# Side-chain substitutions in a minibinder against a Chloroflexota hemerythrin-like protein

The surface this binder covers is a mostly helical patch on a hemerythrin-like domain-containing protein from Chloroflexota. It combines two phenylalanines, a valine and several alanines with polar and charged side chains and a short loop. The binder is a helical minibinder of 74 residues.

Target sequence: METVTSSAESTAVEDRVVGPLRAVRRPLHEGLMNLQAAAEAVTSAEPALAFKALDRALAFLQRTFLPACEAEEFTLFIAVDGVYGATGAVAVMRAQHQVMVEMAGDLEKVVAAAKQANDPAAFAKFLHPLLFGLYGLARGHLESEDAAYLTILDEHLSESQVGVIVDNLDRIASARRAPAR

Starting binder sequence: SKRRVIKELLKNPEFRKKNESLRKKLKKLGVDMEELDDEKEEIAEKMKKQGASLEDIFELIILYTYYALKSASQ

Modelled complex:
Amino acid sequence: METVTSSAESTAVEDRVVGPLRAVRRPLHEGLMNLQAAAEAVTSAEPALAFKALDRALAFLQRTFLPACEAEEFTLFIAVDGVYGATGAVAVMRAQHQVMVEMAGDLEKVVAAAKQANDPAAFAKFLHPLLFGLYGLARGHLESEDAAYLTILDEHLSESQVGVIVDNLDRIASARRAPAR
Amino acid sequence: SKRRVIKELLKNPEFRKKNESLRKKLKKLGVDMEELDDEKEEIAEKMKKQGASLEDIFELIILYTYYALKSASQ
């Protein structure tokens, strides 16, 4: 053991303090499955089952995902800007939030039209780009935040500061949640 | 006959105005208007067989045409 390139140094890949922040984000990652499930159901399932899957996808977006995105802008993004200084470090991610809000609104409208026609498959050519597009954008968005933002916060924040972010994310997302459908 | 329900909707001046406005934009984007019109008629016929009013069919066909335009514009 002359070179103390020790195992302890090489195993320091685990989070120092952001573990709780990753944990509260896990439902966002897992819930993206609702978008893919809806896309599959639109063309493969009976209309009633397809609309149920579409409603679950919309409920996830409106009650869980988008409220969490809004909460990030007042919490996670403020902390990231604080670490980098007054920069545009989060500008791309704010822009992605706006695109996802617009796409979710479009999805809501197309689902309503498909229900009015009682024919989800006839609207697949409009539903699929929105569902797959939202899935890809939302997945890439979350993974980018995990890789870049959580990593830099893990390097610069205390456990107490991360705890404040976690608490505020939950409180703000709950306050922004759309009414139940 | 071909596009019977859509022809019925075209008797309504409000439908005609909205439909032509969207069609003009779609044509400029090179959309296959024959295919789009066939899609519209298939939906309209299904709705009519299910008992939907002409007013409900009107509204939905305009929405379908609008989403076709939005899709082609992206």
């Amino acid at each position: 053991m002359e070179t103390v390139t020790s195992s302890a140094e090489s195993t320091a890949v685990e989070d120092r303090v952001v573990g709780p922040l990753r944990a509260v984000r896990r439902p966002l990652h897992e819930g993206l499955m609702n978008l893919q499930a809806a896309a599959e159901a639109v063309t493969s399932a009976e209309p009633a089952l397809a609309f149920k899957a579409l409603d679950r996808a919309l409920a996830f977006l409106q009650r869980t995902f988008l409220p969490a995105c809004e909460a990030e802008e007042f919490t996670l993004f403020i902390a990231v800007d604080g670490v980098y200084g007054a920069t545009g470090a989060v500008a791309v991610m704010r822009a992605q939030h706006q695109v996802m809000v617009e796409m979710a609104g479009d999805l809501e409208k197309v689902v309503a039209a498909a229900k009015q026609a009682n024919d989800p498959a006839a609207f697949a050519k409009f539903l699929h780009p929105l569902l797959f597009g939202l899935y890809g954008l939302a997945r890439g968005h979350l993974e980018s935040e995990d890789a870049a933002y959580l990593t830099i916060l893990d390097e610069h924040l205390s456990e107490s500061q991360v705890g404040v972010i976690v608490d505020n994310l939950d409180r703000i997302a709950s306050a922004r949640r759309a009414p139940a459908r | 006959s071909k596009r019977r329900v859509i022809k019925e909707l075209l008797k309504n001046p409000e439908f005609r105005k909205k439909n032509e406005s969207l069609r003009k934009k779609l044509k400029k984007l090179g959309v296959d208007m024959e295919e789009l019109d066939d899609e519209k008629e298939e939906i309209a016929e299904k709705m009519k067989k299910q008992g939907a009013s002409l007013e409900d069919i009107f509204e939905l066909i305009i929405l379908y045409t609008y989403y076709a335009l939005k899709s082609a514009s992206q």

All structures and outcomes here are computed rather than measured, so read every effect on binding as a prediction.

In the starting model, binder helix 4 lays Leu60, Tyr64, Tyr67 and Ala68 across the area around target Phe123 and Phe126, while helix 3 adds nonpolar contacts through Ile43 and Met47. Binder Glu39, Lys46 and Lys70 form salt bridges with target Lys125, Asp119 and Asp106, respectively. Each variant is built on, and compared with, the best design so far, called the incumbent.

## Tyr64→Gln

Applied to the starting binder, Tyr64→Gln is predicted to be highly detrimental to binding. Tyr64, on helix 4, rests against target Phe123 and Phe126, and with glutamine there the binder has no reliable modeled placement. A flexible polar amide is probably a poor replacement for a ring lying against two other rings.

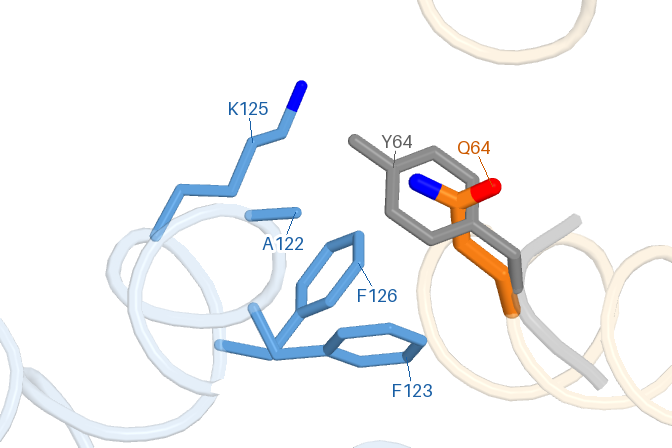
Tyr64→Gln overlaid on the incumbent's pose, with the old side chain gray, the new one orange, and target Ala122, Phe123, Lys125 and Phe126 blue. Dashes in these pictures mark polar contacts in a single prediction; the discussion ignores those that don't recur across predictions.

## Asp37→Arg

The expected effect of Asp37→Arg on affinity is strongly detrimental. Asp37, on helix 3, has no consistent contact with the target, yet the arginine variant cannot be docked with confidence. The contacts do not explain this, although reversing a charge might disturb the binder's own helix.

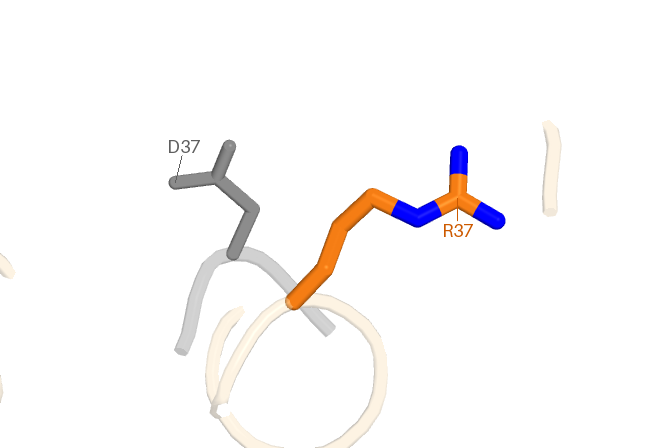
Asp37→Arg overlaid on the incumbent's pose, with no target residue near enough to draw.

## Tyr64→Glu

With Tyr64→Glu, predicted binding moves sharply downward. The ring that meets target Phe123 and Phe126 is gone again, and no dependable complex emerges. Glutamate likely shares glutamine's poor fit and adds the cost of pulling a charge out of water.

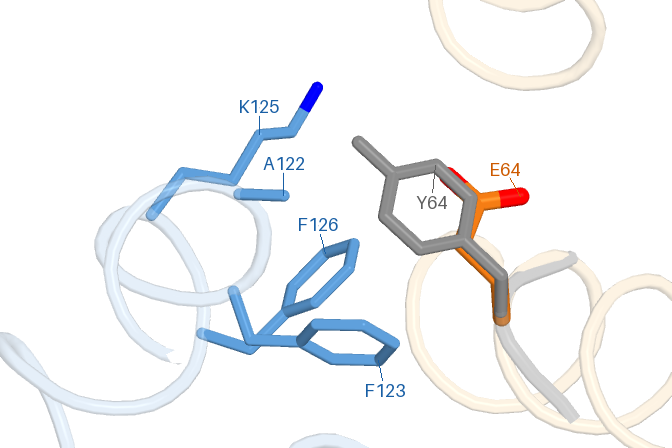
Tyr64→Glu superimposed on the incumbent's pose, beside target Ala122, Phe123, Lys125 and Phe126.

## Glu39→Leu

The Glu39→Leu variant is predicted to be a far weaker binder than the incumbent. Glu39, on helix 3, forms a salt bridge with target Lys125. Leucine cannot pair with that charge, and the binder's position becomes uncertain, which suggests that the bridge helps hold helix 3 in place.

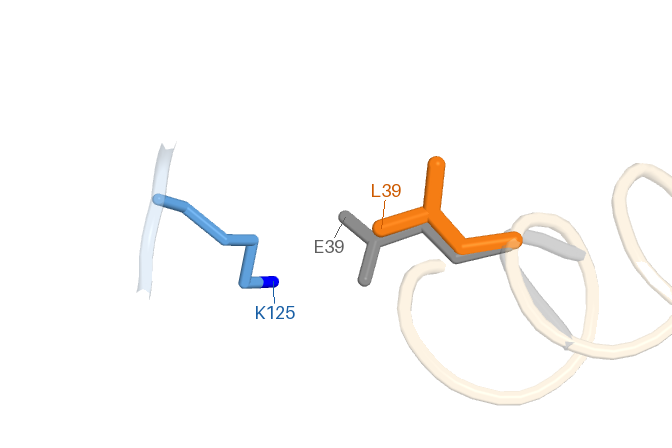
Glu39→Leu placed in the incumbent's pose, next to target Lys125.

## Ala68→Leu

In the model, Ala68→Leu renders the binder much less sticky toward the target. Ala68, on helix 4, sits against target Phe126, whereas the leucine variant finds no convincing bound arrangement. Both side chains are nonpolar, so size is the likely problem: a methyl group lets the helix approach the ring closely.

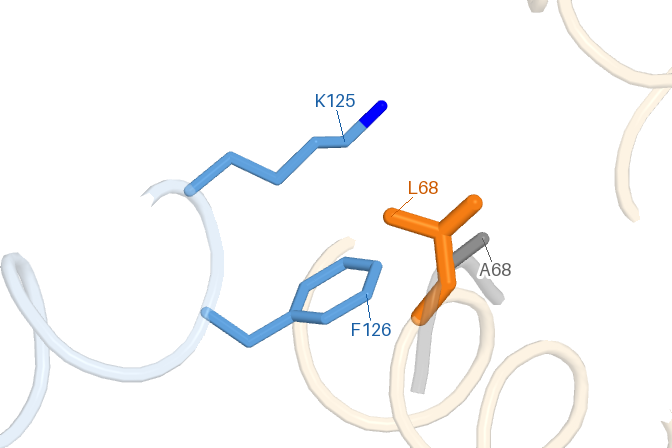
Ala68→Leu overlaid on the incumbent's pose, with target Lys125 and Phe126.

## Tyr67→Met

Applied to this binder, Tyr67→Met is predicted to be highly beneficial for binding. Tyr67, on helix 4, touches target Lys109, Val110 and Phe126. Methionine keeps Val110 and Phe126, gives up Lys109 and reaches Phe123. Its flexible, nonpolar chain may settle among these hydrophobic residues more easily than a rigid phenol ring does. This variant becomes the incumbent.

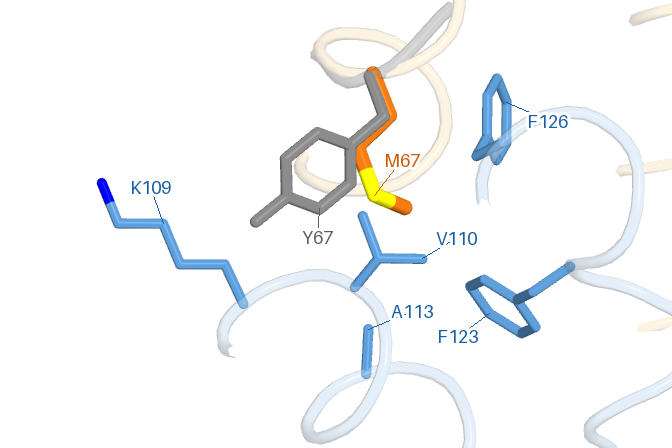
Tyr67→Met among target Lys109, Val110, Ala113, Phe123 and Phe126.

## Ala52→Lys

No appreciable effect on affinity is expected from Ala52→Lys. Ala52 lies in a binder loop without lasting target contact. Lysine forms a hydrogen bond to the backbone of target Gln116, and binder Gln50 gains one to the backbone of target Ala117. Such bonds may do little more than replace bonds to water. Ala52 stays.

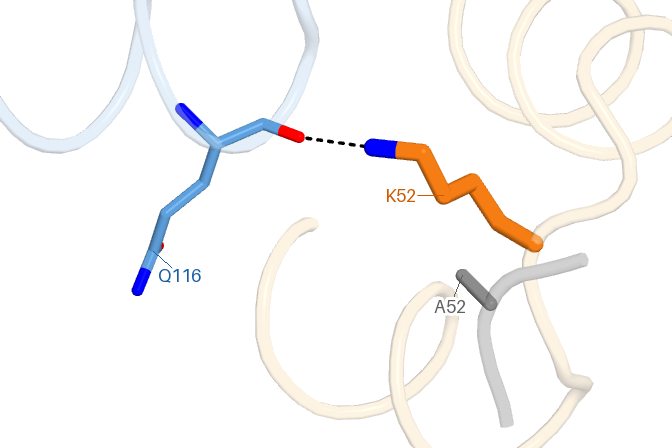
Ala52→Lys near target Gln116.

## Tyr64→Trp

For Tyr64→Trp, the direction of predicted binding is steeply downward. Tyrosine's packing against target Phe123 and Phe126 gives way to a complex too uncertain to interpret. Aromatic character alone appears insufficient. Taken with the glutamine and glutamate variants, this suggests a site suited to tyrosine's size and shape.

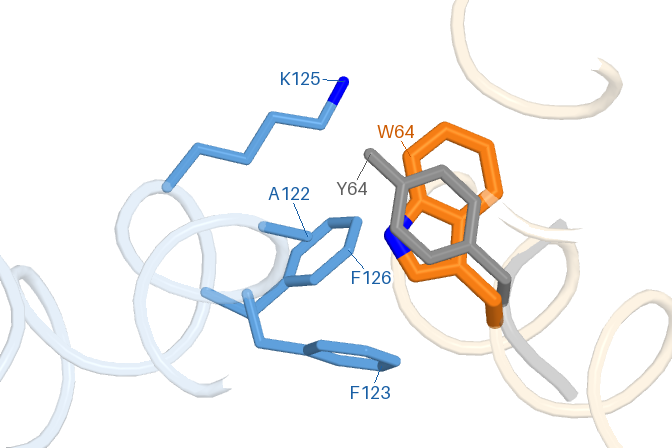
Tyr64→Trp superimposed on the incumbent's pose, with target Ala122, Phe123, Lys125 and Phe126.

## Leu60→Val

The Leu60→Val variant is computed to be a far stronger binder than the incumbent. Leu60, on helix 4, contacts target Ala113, Gln116 and Phe123, and valine keeps Gln116 and Phe123. Elsewhere, binder Lys70 now leans on target Asp106, while binder Met67 loses touch with target Phe123.

A shorter side chain may let the whole helix seat more comfortably, which would fit the changes further along it. Val60 is carried forward with Met67.

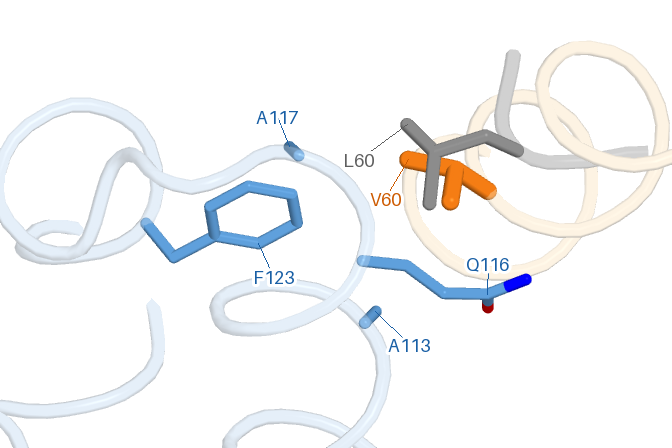
Leu60→Val facing target Ala113, Gln116, Ala117 and Phe123.

## Asp32→Ser

As modeled, Asp32→Ser leaves the binder about as sticky toward the target as before. Neither side chain engages the target consistently from this loop position, so a neutral result is unsurprising. The substitution is not kept.

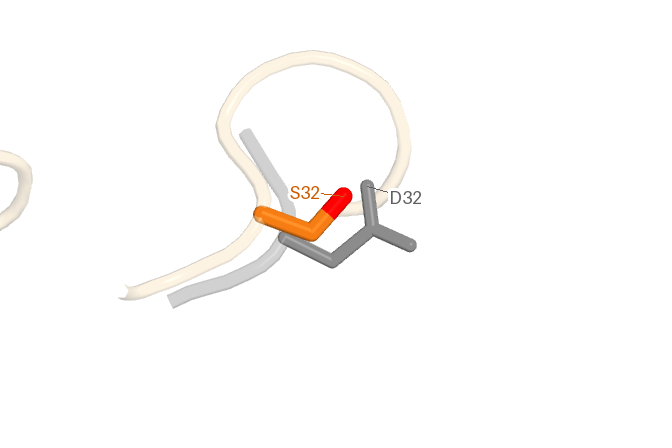
Asp32→Ser, with no target residue close enough to appear.

## Asp56→Leu

Applied to the incumbent, Asp56→Leu is predicted to be roughly neutral for binding. Asp56, on helix 4, only grazes target Gln116, whereas leucine rests against it. Covering a polar side chain probably offers little hydrophobic reward. Asp56 remains.

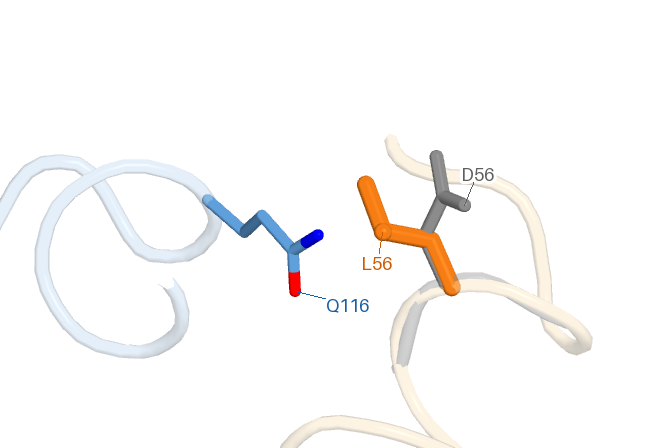
Asp56→Leu alongside target Gln116.

## Val60→Met

The computed effect of Val60→Met on affinity is severely detrimental. Valine fits against target Gln116 and Phe123, but the methionine variant has no well-defined docking position. The predicted order here is valine, then leucine, then methionine, which suggests that there is little room for a long side chain. Val60 stays.

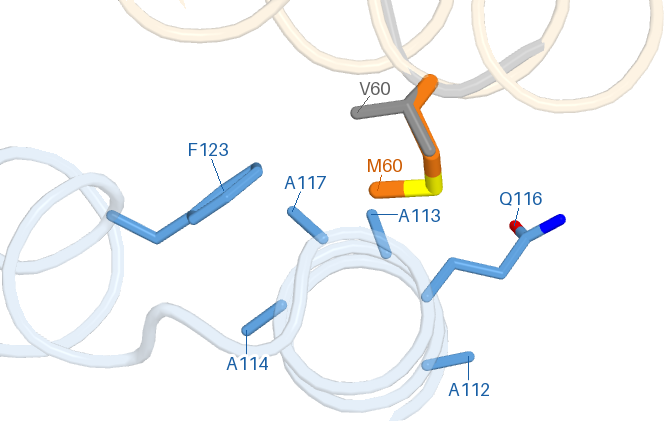
Val60→Met placed in the incumbent's pose, near target residues including Ala113, Gln116, Ala117 and Phe123.

## Met67→Asn

Met67→Asn sends predicted binding a long way down. Methionine touches target Val110 and Phe126, while asparagine retains only Phe126. Binder Ile43 also loses target Phe123, and binder Lys70 loses both its salt bridge with target Glu102 and its packing against target Asp106.

Binder Glu59 gains a hydrogen bond to target Gln116 and binder Val60 reaches target Ala117, apparently without making up the loss. Asparagine seems too short and polar to span this hydrophobic spot, and Met67 is retained.

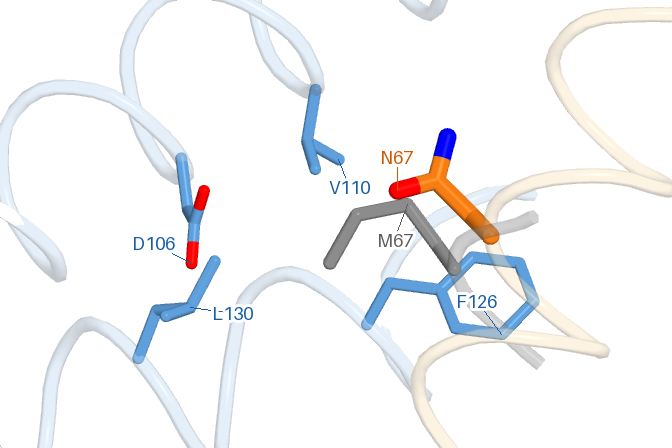
Met67→Asn with target Asp106, Val110, Phe126 and Leu130.

## Gln50→Asn

The Gln50→Asn variant is predicted to bind much like the incumbent. Gln50, on helix 3, brushes target Ala117 and Asn118. The shorter asparagine has no steady partner, while binder Asp56 picks up a hydrogen bond to target Gln116. These marginal contacts seem to matter little, and Gln50 stays.

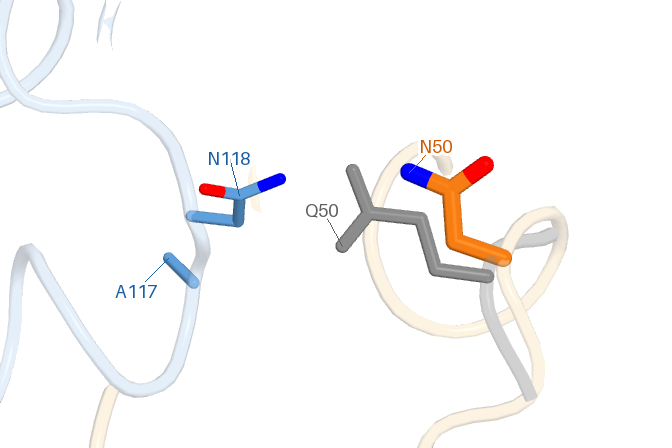
Gln50→Asn near target Ala117 and Asn118.

## Ile43→Met

In the prediction, Ile43→Met makes the binder less sticky toward the target. Ile43, on helix 3, lies against target Ala122 and Phe123. Methionine keeps only Phe123, and binder Val60 loses its own contact with that ring. Branched isoleucine probably fills this space in a way that also accommodates Val60. Ile43 is kept.

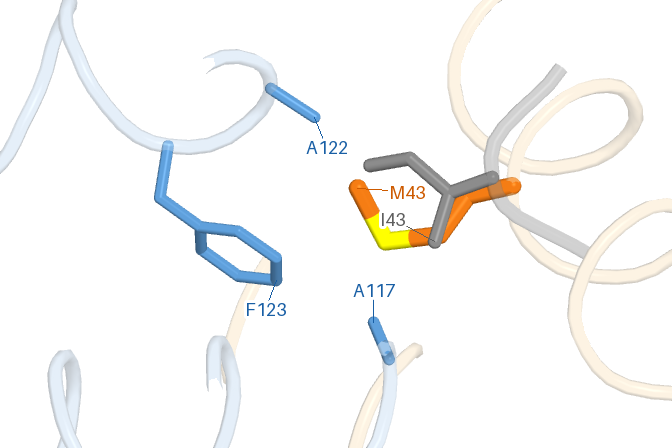
Ile43→Met beside target Ala117, Ala122 and Phe123.

## The final design: Tyr67→Met with Leu60→Val

The best design overall carries Tyr67→Met and Leu60→Val. It ranks far above the start in predicted binding, and its interface is modeled with confidence.

Final binder sequence: SKRRVIKELLKNPEFRKKNESLRKKLKKLGVDMEELDDEKEEIAEKMKKQGASLEDIFEVIILYTYMALKSASQ

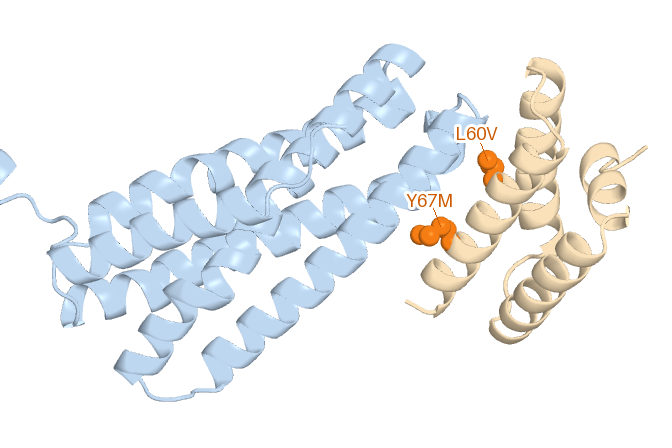
The whole final complex, with the target pale blue, the binder pale orange, and binder Val60 and Met67 as orange spheres.

## What this target wants from a binder

The predictions favor a closely fitted hydrophobic face over target Val110, Phe123 and Phe126. On binder helix 4, that means compact valine at 60, tyrosine at 64, flexible nonpolar methionine at 67 and small alanine at 68, supported by branched isoleucine at 43 on helix 3. Binder Leu63 also meets target Val110 and Ala113, and binder Met47 meets target Ala117, though no variant tests either.

Around that face, the favored design pairs opposite charges: binder Glu39 with target Lys125, binder Lys46 with target Asp119, and binder Lys70 with target Glu102 and Asp106. Of these, only Glu39 is tested, and the predictions strongly prefer it to leucine.

The models argue against longer side chains at binder positions 43, 60 and 68, against glutamine, glutamate or tryptophan at 64, and against a short polar residue at 67. They also disfavor arginine at 37, despite that position's lack of steady target contact. Extra contacts with target Gln116 from positions 52 and 56 bring no clear predicted gain, so the fit around the two phenylalanines deserves attention first.